The binder covered a stretch of β-sheet and its bordering loops on the DUF3788 domain-containing protein from Leminorella grimontii, a surface that mixes aromatic rings with charged side chains. All structures and binding effects described here were computed, and none was measured.

Target sequence: MVIETPNVRTLQNLLGNTLFSNQKKLIAEIESRYSLENVWHTGGKEWTYELKFRKGSKTVCSLLFNEEALGFMVVFGKPEQAKFEALRGEFSAVIVEKFDAATAYHDGKWLLFDVQEALFADFMKLLGIKRRVDKKDP

Starting minibinder, 64 residues: SEFKNKEDLLDYVRKLHYHYRDEDDNPSVYYYIEEIIEAMGLEELMRKLEPELREVVRRYLRRR

Predicted complex (target, then binder):
Amino acid sequence: MVIETPNVRTLQNLLGNTLFSNQKKLIAEIESRYSLENVWHTGGKEWTYELKFRKGSKTVCSLLFNEEALGFMVVFGKPEQAKFEALRGEFSAVIVEKFDAATAYHDGKWLLFDVQEALFADFMKLLGIKRRVDKKDP
Amino acid sequence: SEFKNKEDLLDYVRKLHYHYRDEDDNPSVYYYIEEIIEAMGLEELMRKLEPELREVVRRYLRRR
Repeated sequence: MVIETPNVRTLQNLLGNTLFSNQKKLIAEIESRYSLENVWHTGGKEWTYELKFRKGSKTVCSLLFNEEALGFMVVFGKPEQAKFEALRGEFSAVIVEKFDAATAYHDGKWLLFDVQEALFADFMKLLGIKRRVDKKDP
Repeated sequence: SEFKNKEDLLDYVRKLHYHYRDEDDNPSVYYYIEEIIEAMGLEELMRKLEPELREVVRRYLRRR
């Protein structure tokens, strides 16, 4: 169900201070590069909230929120998987291990990462595979 | 089969629904509804599903 943006206190209590800070920084990194729409949802069975970053009718990536848990998710179809293979050497081992272990479903590989600040640069590279940067001017 | 068991298939059905539910009214989950009904039965499936997904299954069944 689409919802209004959860208030700051709700998110901070849910995530704790470190992950609350990380979600703010990661959203800022995404918004500094992309002009995307933000859509908040109640989560499914496993997540309290989902924040989708969308362009038109397509989801580019998601943040997944639960008690003391913050996830970053992208879905890579066959074209994105091929681009990842071409760029494999530019990613940290954590990213490559998740990509290799992910099941290739009909719609692609579902790549879900625990959010860590050390991975933000890799997350931006993953987004670059999904979509060219929108905001090119410094 | 790309699924280890009926629980793995159910997990994938949930993933499909929550990811695509706001893109179009063309549910990718429809491709798997018959398979999951065959795997666990409609009664068990409807007991396990949350209300949002139960409505998706009802809509599919009305259309076929």

The binder's first helix ran from the target's Tyr105 and Trp110 across to its Gly44 and Lys52, and the loop after that helix reached target His41, Arg54 and Lys58. Each variant was built on the best design so far, called the template.

## Variant 1: positions 8 and 52

With D8E/E52Q, predicted binding was weaker than for the starting design, which remained the template. Binder Asp8, in the first helix, had only grazed target Tyr105, as Glu52 in the fourth had grazed target Met1. The variant could not be placed reliably, and such marginal contacts did not explain the loss.

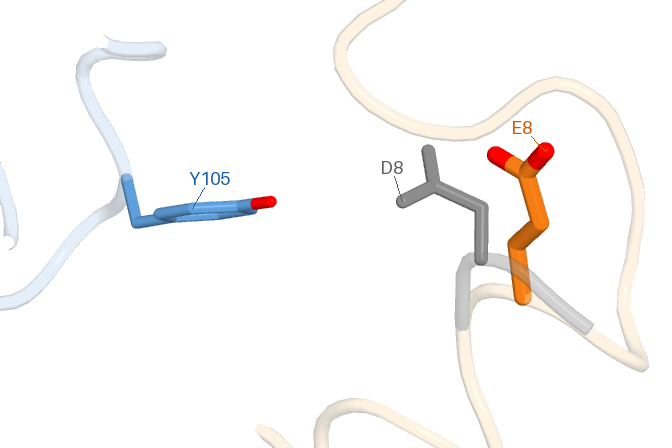
D8E near target Tyr105, with the old side chain gray, the new one orange and the target's residues blue. These views use one predicted model apiece and draw its polar contacts as dashes; some don't hold up in repeat predictions, and the text doesn't count them.

## Variant 2: positions 14, 15, 18 and 34

R14F/K15E/Y18R/E34K made predicted binding much stronger and became the template. In the first helix, Tyr18 had rested against target Gly44. Arg18 kept its backbone hydrogen bond to target Lys52, lay along Gly43 and Gly44, and added a salt bridge to Glu50 and a hydrogen bond to the Thr42 backbone. Glycines leave the main chain exposed, which suits a long hydrogen-bond donor.

Phe14 made no lasting contact, but it removed a positive charge beside target Lys45, which now paired with binder Asp11. Glu15 leaned on target Trp110 as Lys15 had, and position 34 in the second helix stayed off the interface. Better charge matching probably outweighed a few contacts lost elsewhere, although no single change could be credited.

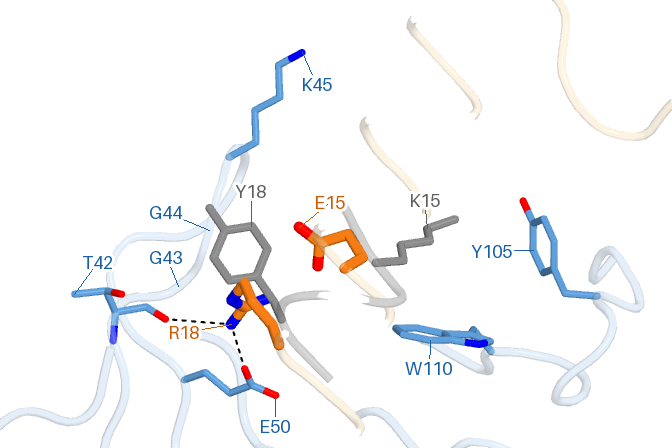
Y18R and K15E with target residues including Gly44, Lys45, Glu50 and Trp110.

## Variant 3: positions 16, 18, 28 and 32

Predicted binding was much weaker for L16T/R18K/S28F/Y32E, and the changes were dropped. Binder Leu16 had touched target Asp107, while Ser28 and Tyr32 in the second helix had hydrogen-bonded to target His106. No dependable complex emerged. Phenylalanine may have crowded that loop, and lysine may have matched Arg18's charge without matching its hydrogen bonding.

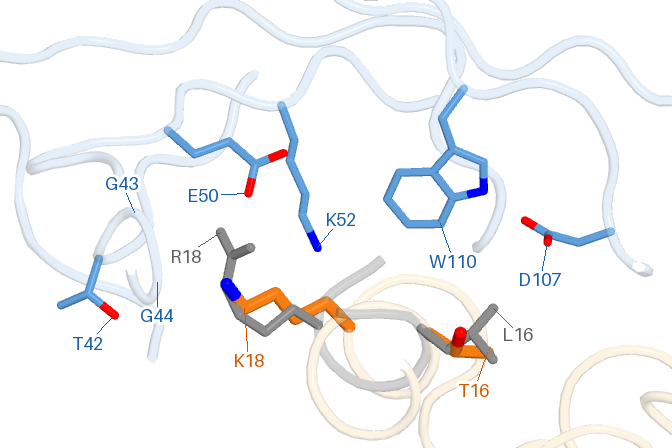
R18K and L16T laid onto the template's pose, near target Glu50, Lys52, Asp107 and Trp110.

## Variant 4: positions 12 and 51

Y12F/P51E gave much weaker predicted binding and was set aside. Binder Tyr12, in the first helix, had sat against target Tyr105 and Trp110 and hydrogen-bonded to Asp107 and Trp110. Pro51, in the fourth helix, had no regular partner on the target. With the variant's placement uncertain, the missing hydroxyl could not be separated from an indirect effect of replacing the proline.

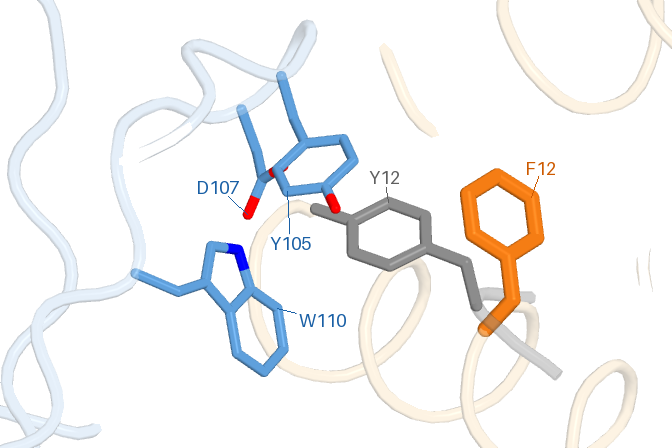
Y12F superimposed on the template's pose beside target Tyr105, Asp107 and Trp110.

## Variant 5: positions 18 and 34

R18Y/K34E restored two starting residues, and predicted binding became much weaker, so the template stood. The new contacts were unresolved, but tyrosine cannot form Arg18's salt bridge with target Glu50. Since binder Lys34 had no steady contact, position 18 was the likelier cause, though a longer-range charge effect remained possible.

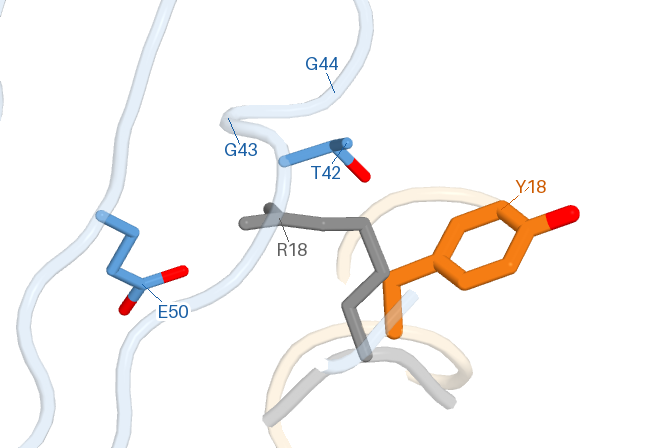
R18Y beside target Thr42, Gly43, Gly44 and Glu50.

## Variant 6: positions 12, 18, 28 and 31

The combination Y12F/R18N/S28L/Y31T had much weaker predicted binding and was discarded. It gave no trustworthy arrangement on the target. Asparagine is neutral and probably too short to reach target Glu50, leucine lacks Ser28's hydroxyl, and threonine lacks the ring that binder Tyr31 had laid against target His106. Any of these could have contributed.

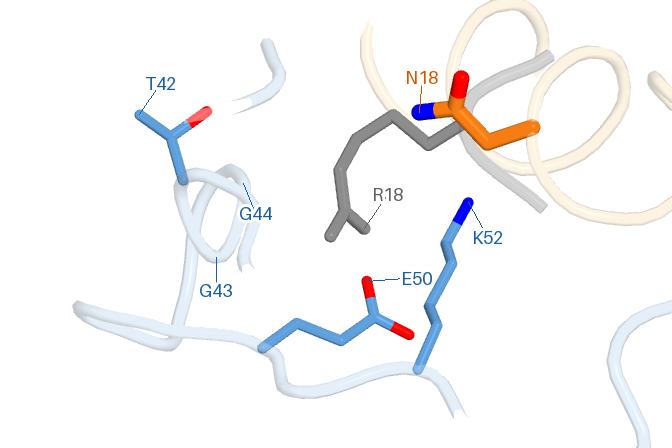
R18N laid onto the template's pose near target Thr42, Gly43, Gly44, Glu50 and Lys52.

## Variant 7: positions 2 and 3

After E2K/F3H, predicted binding was much weaker, and neither change was kept. Glu2 and Phe3, in the binder's opening loop, had both rested on target Tyr105. Reversing one charge and making the neighboring ring more polar may have loosened that cover, but the modelled complex was too uncertain to tell.

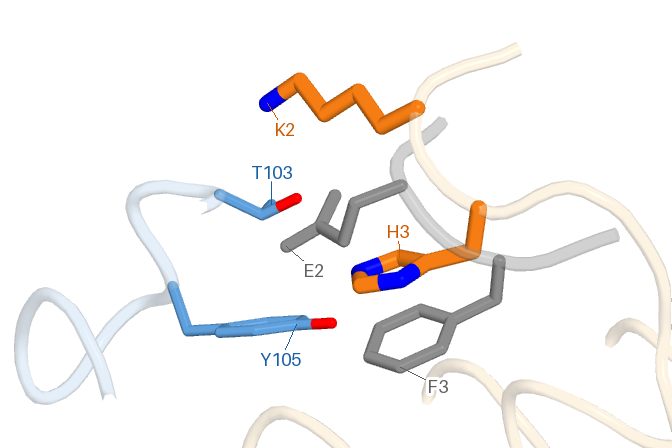
E2K and F3H with target Thr103 and Tyr105.

## Variant 8: positions 2 and 18

E2G/R18L left predicted binding much weaker and the template unchanged. No reliable binding geometry was found. Glycine removed the side chain that had met target Tyr105, while leucine offered no charge for target Glu50 and no side-chain donor for Thr42, so both ends of the interface plausibly suffered.

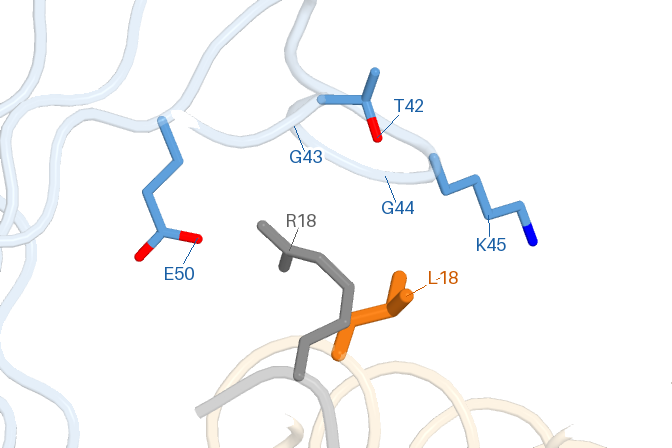
R18L next to target Thr42, Gly43, Gly44, Lys45 and Glu50.

## Variant 9: positions 2 and 23

For E2Q/E23I, predicted binding was much weaker, and the pair was dropped. Binder Glu23, in the loop after the first helix, had touched target Ser57 and formed a salt bridge with Lys58. Isoleucine seemed a poor match for that polar patch. Without a dependable structure, however, neutralizing Glu2 beside target Tyr105 could not be excluded as a cause.

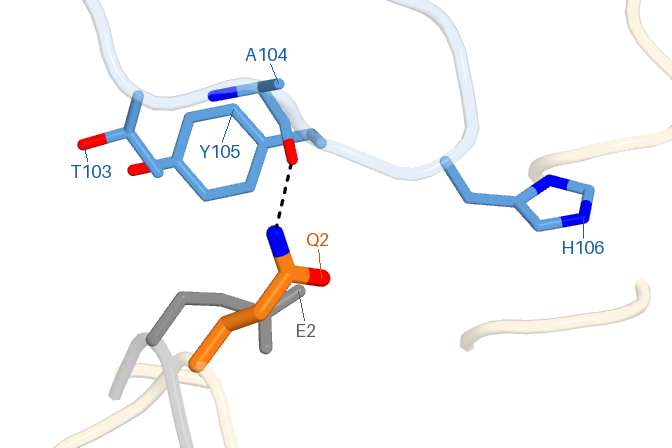
E2Q near target Thr103, Ala104, Tyr105 and His106.

## Variant 10: positions 19 and 28

H19K/S28K produced much weaker predicted binding and went no further. Binder His19, late in the first helix, had nestled among target Thr59, Val75 and Trp110. The variant's position was unclear, but a lysine charge would probably be costly in that largely nonpolar spot. Lys28 may also have been too long to reproduce serine's bonds to target His106 and Asp107.

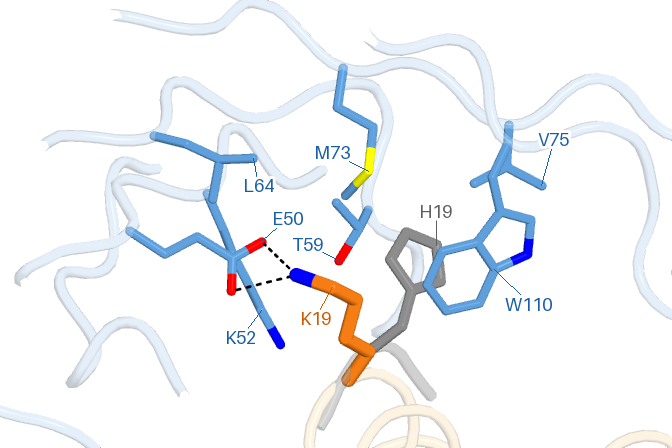
H19K among target residues including Lys52, Thr59, Val75 and Trp110.

## Variant 11: positions 11 and 27

With D11E/P27V, predicted binding was much weaker, so the template was retained. Glu11 preserved the salt bridge to target Lys45, and Val27 in the second helix lost only proline's glancing touch on target His106. Elsewhere, binder His19 left target Val75 and binder Ser28 lost its hydrogen bond to His106, while the binder's Asp22 and Glu23 gained polar contacts. This suggested a shift in seating, but did not clearly explain so large a loss.

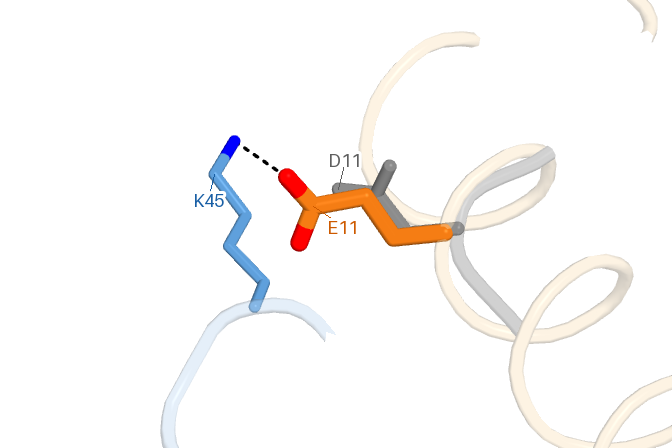
D11E beside target Lys45.

## Variant 12: positions 12, 16, 18 and 27

Y12K/L16Y/R18F/P27N led to much weaker predicted binding and was not adopted. Its contacts could not be assigned. The changes took binder Tyr12's ring away from target Tyr105 and Trp110, added bulk near Asp107 and removed Glu50's charged partner. These seemed likelier causes than losing the faint contact of binder Pro27.

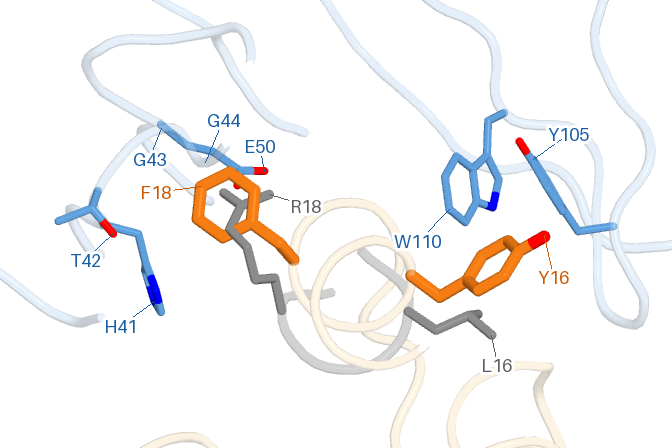
R18F and L16Y with target residues including Gly43, Glu50, Tyr105 and Trp110.

## Variant 13: positions 18 and 20

R18Y/Y20G also made predicted binding much weaker and was left behind. Binder Tyr20, at the end of the first helix, had touched and hydrogen-bonded to target Asp107. Glycine has no side chain for that job and tends to destabilize helices. No convincing complex was obtained, but losing the salt bridge to target Glu50 probably added to the cost.

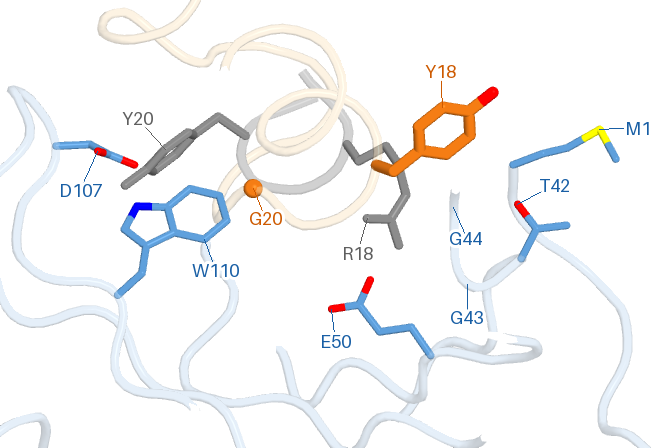
R18Y and Y20G with target residues including Gly44, Glu50, Asp107 and Trp110.

## Variant 14: positions 22 and 28

Under D22S/S28Q, predicted binding was much weaker, and the template held. Asp22, in the binder's loop, had formed a salt bridge with target Arg54, which serine cannot supply. Glutamine at 28 can hydrogen-bond, but may have needed more room than target His106 and Asp107 allowed. The modelled placement was too doubtful to test either idea.

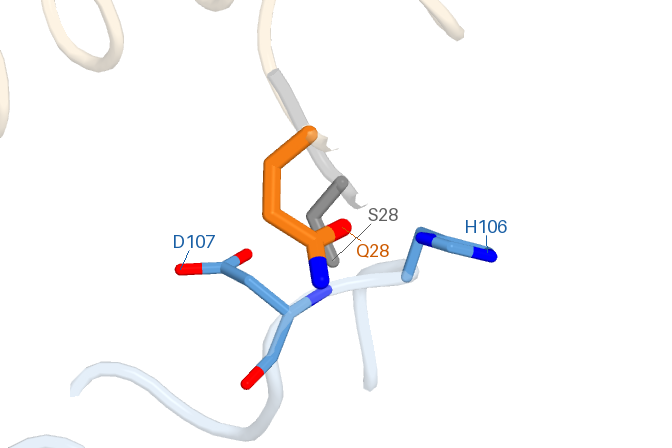
S28Q beside target His106 and Asp107.

## Variant 15: positions 6 and 12

K6P/Y12F gave stronger predicted binding and became the template. Phe12 lost tyrosine's hydrogen bonds but stayed against target Tyr105 and Trp110, so the hydroxyl was dispensable here. Binder Leu16 moved from target Asp107 to Trp110, a more natural partner for a nonpolar side chain, while contacts with target Val75 and Ser57 slipped.

Position 6 made no steady contact before or after; proline may have helped set the start of the first helix. Y12F had also appeared in two much weaker variants, so its accompanying changes evidently mattered.

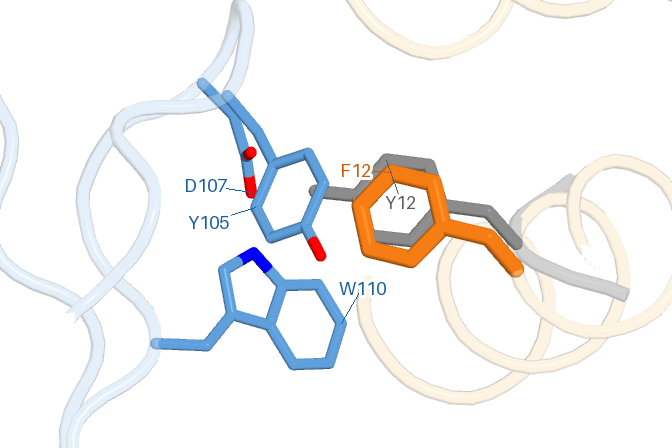
Y12F with target Tyr105, Asp107 and Trp110.

## Variant 16: positions 8 and 36

With D8E/I36A, predicted binding was stronger, and both changes were kept. Neither position 8 nor position 36, in the second helix, held a contact with the target before or after. Binder His19 regained target Val75 and binder Glu23 regained target Ser57, while Arg18 drew away from target Gly44. Alanine may have altered how the helices settled together, but the contacts did not explain the gain, and D8E had earlier been part of a weaker variant.

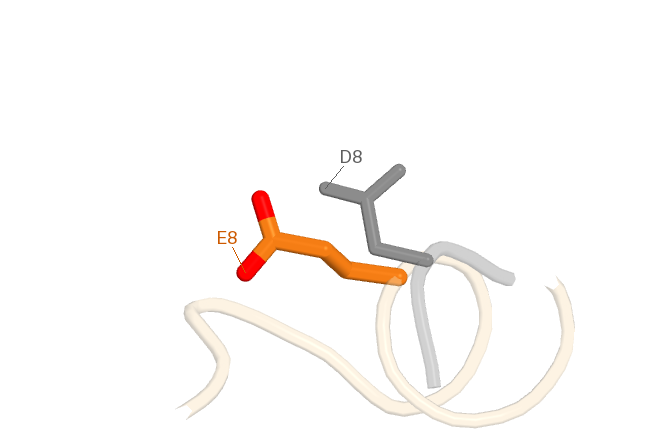
D8E, with no target residue close enough to be drawn.

## The resulting design

This last variant was the best overall, with much stronger predicted binding than the start. It carried K6P/D8E/Y12F/R14F/K15E/Y18R/E34K/I36A.

Final sequence: SEFKNPEELLDFVFELHRHYRDEDDNPSVYYYIKEAIEAMGLEELMRKLEPELREVVRRYLRRR

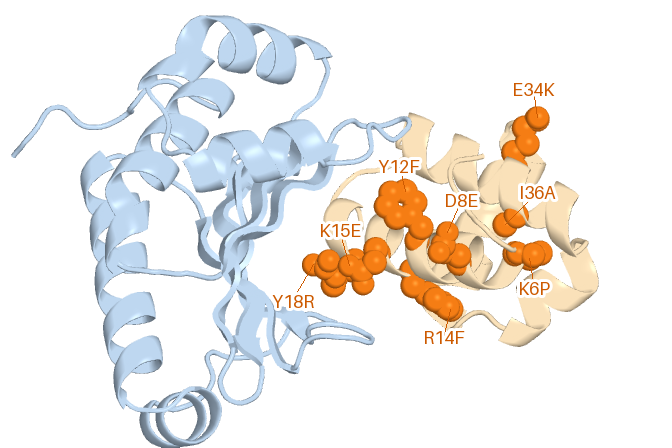
The whole final complex, with the target pale blue, the binder pale orange and side chains that differ from the start as orange spheres.

Because changes always came in groups, the preferences of single positions were inferred. Around target Tyr105 and Trp110, the predictions favored rings at binder positions 3, 12 and 19, supported by Glu2, Glu15 and Leu16. Against target His106 and Asp107, they favored a small hydrogen-bonding serine at 28, with tyrosines at 20, 31 and 32.

They also favored complementary charges: binder Arg18 for target Glu50, Asp11 for Lys45, Asp22 for Lys52 and Arg54, and Glu23 for Lys58. Every variant that replaced Arg18, Ser28 or Glu2 had much weaker predicted binding. The predictions argued against those replacements and, more tentatively, against a positive charge beside target Lys45, a lysine at binder position 19, or neutralizing the acidic loop residues at 22 and 23.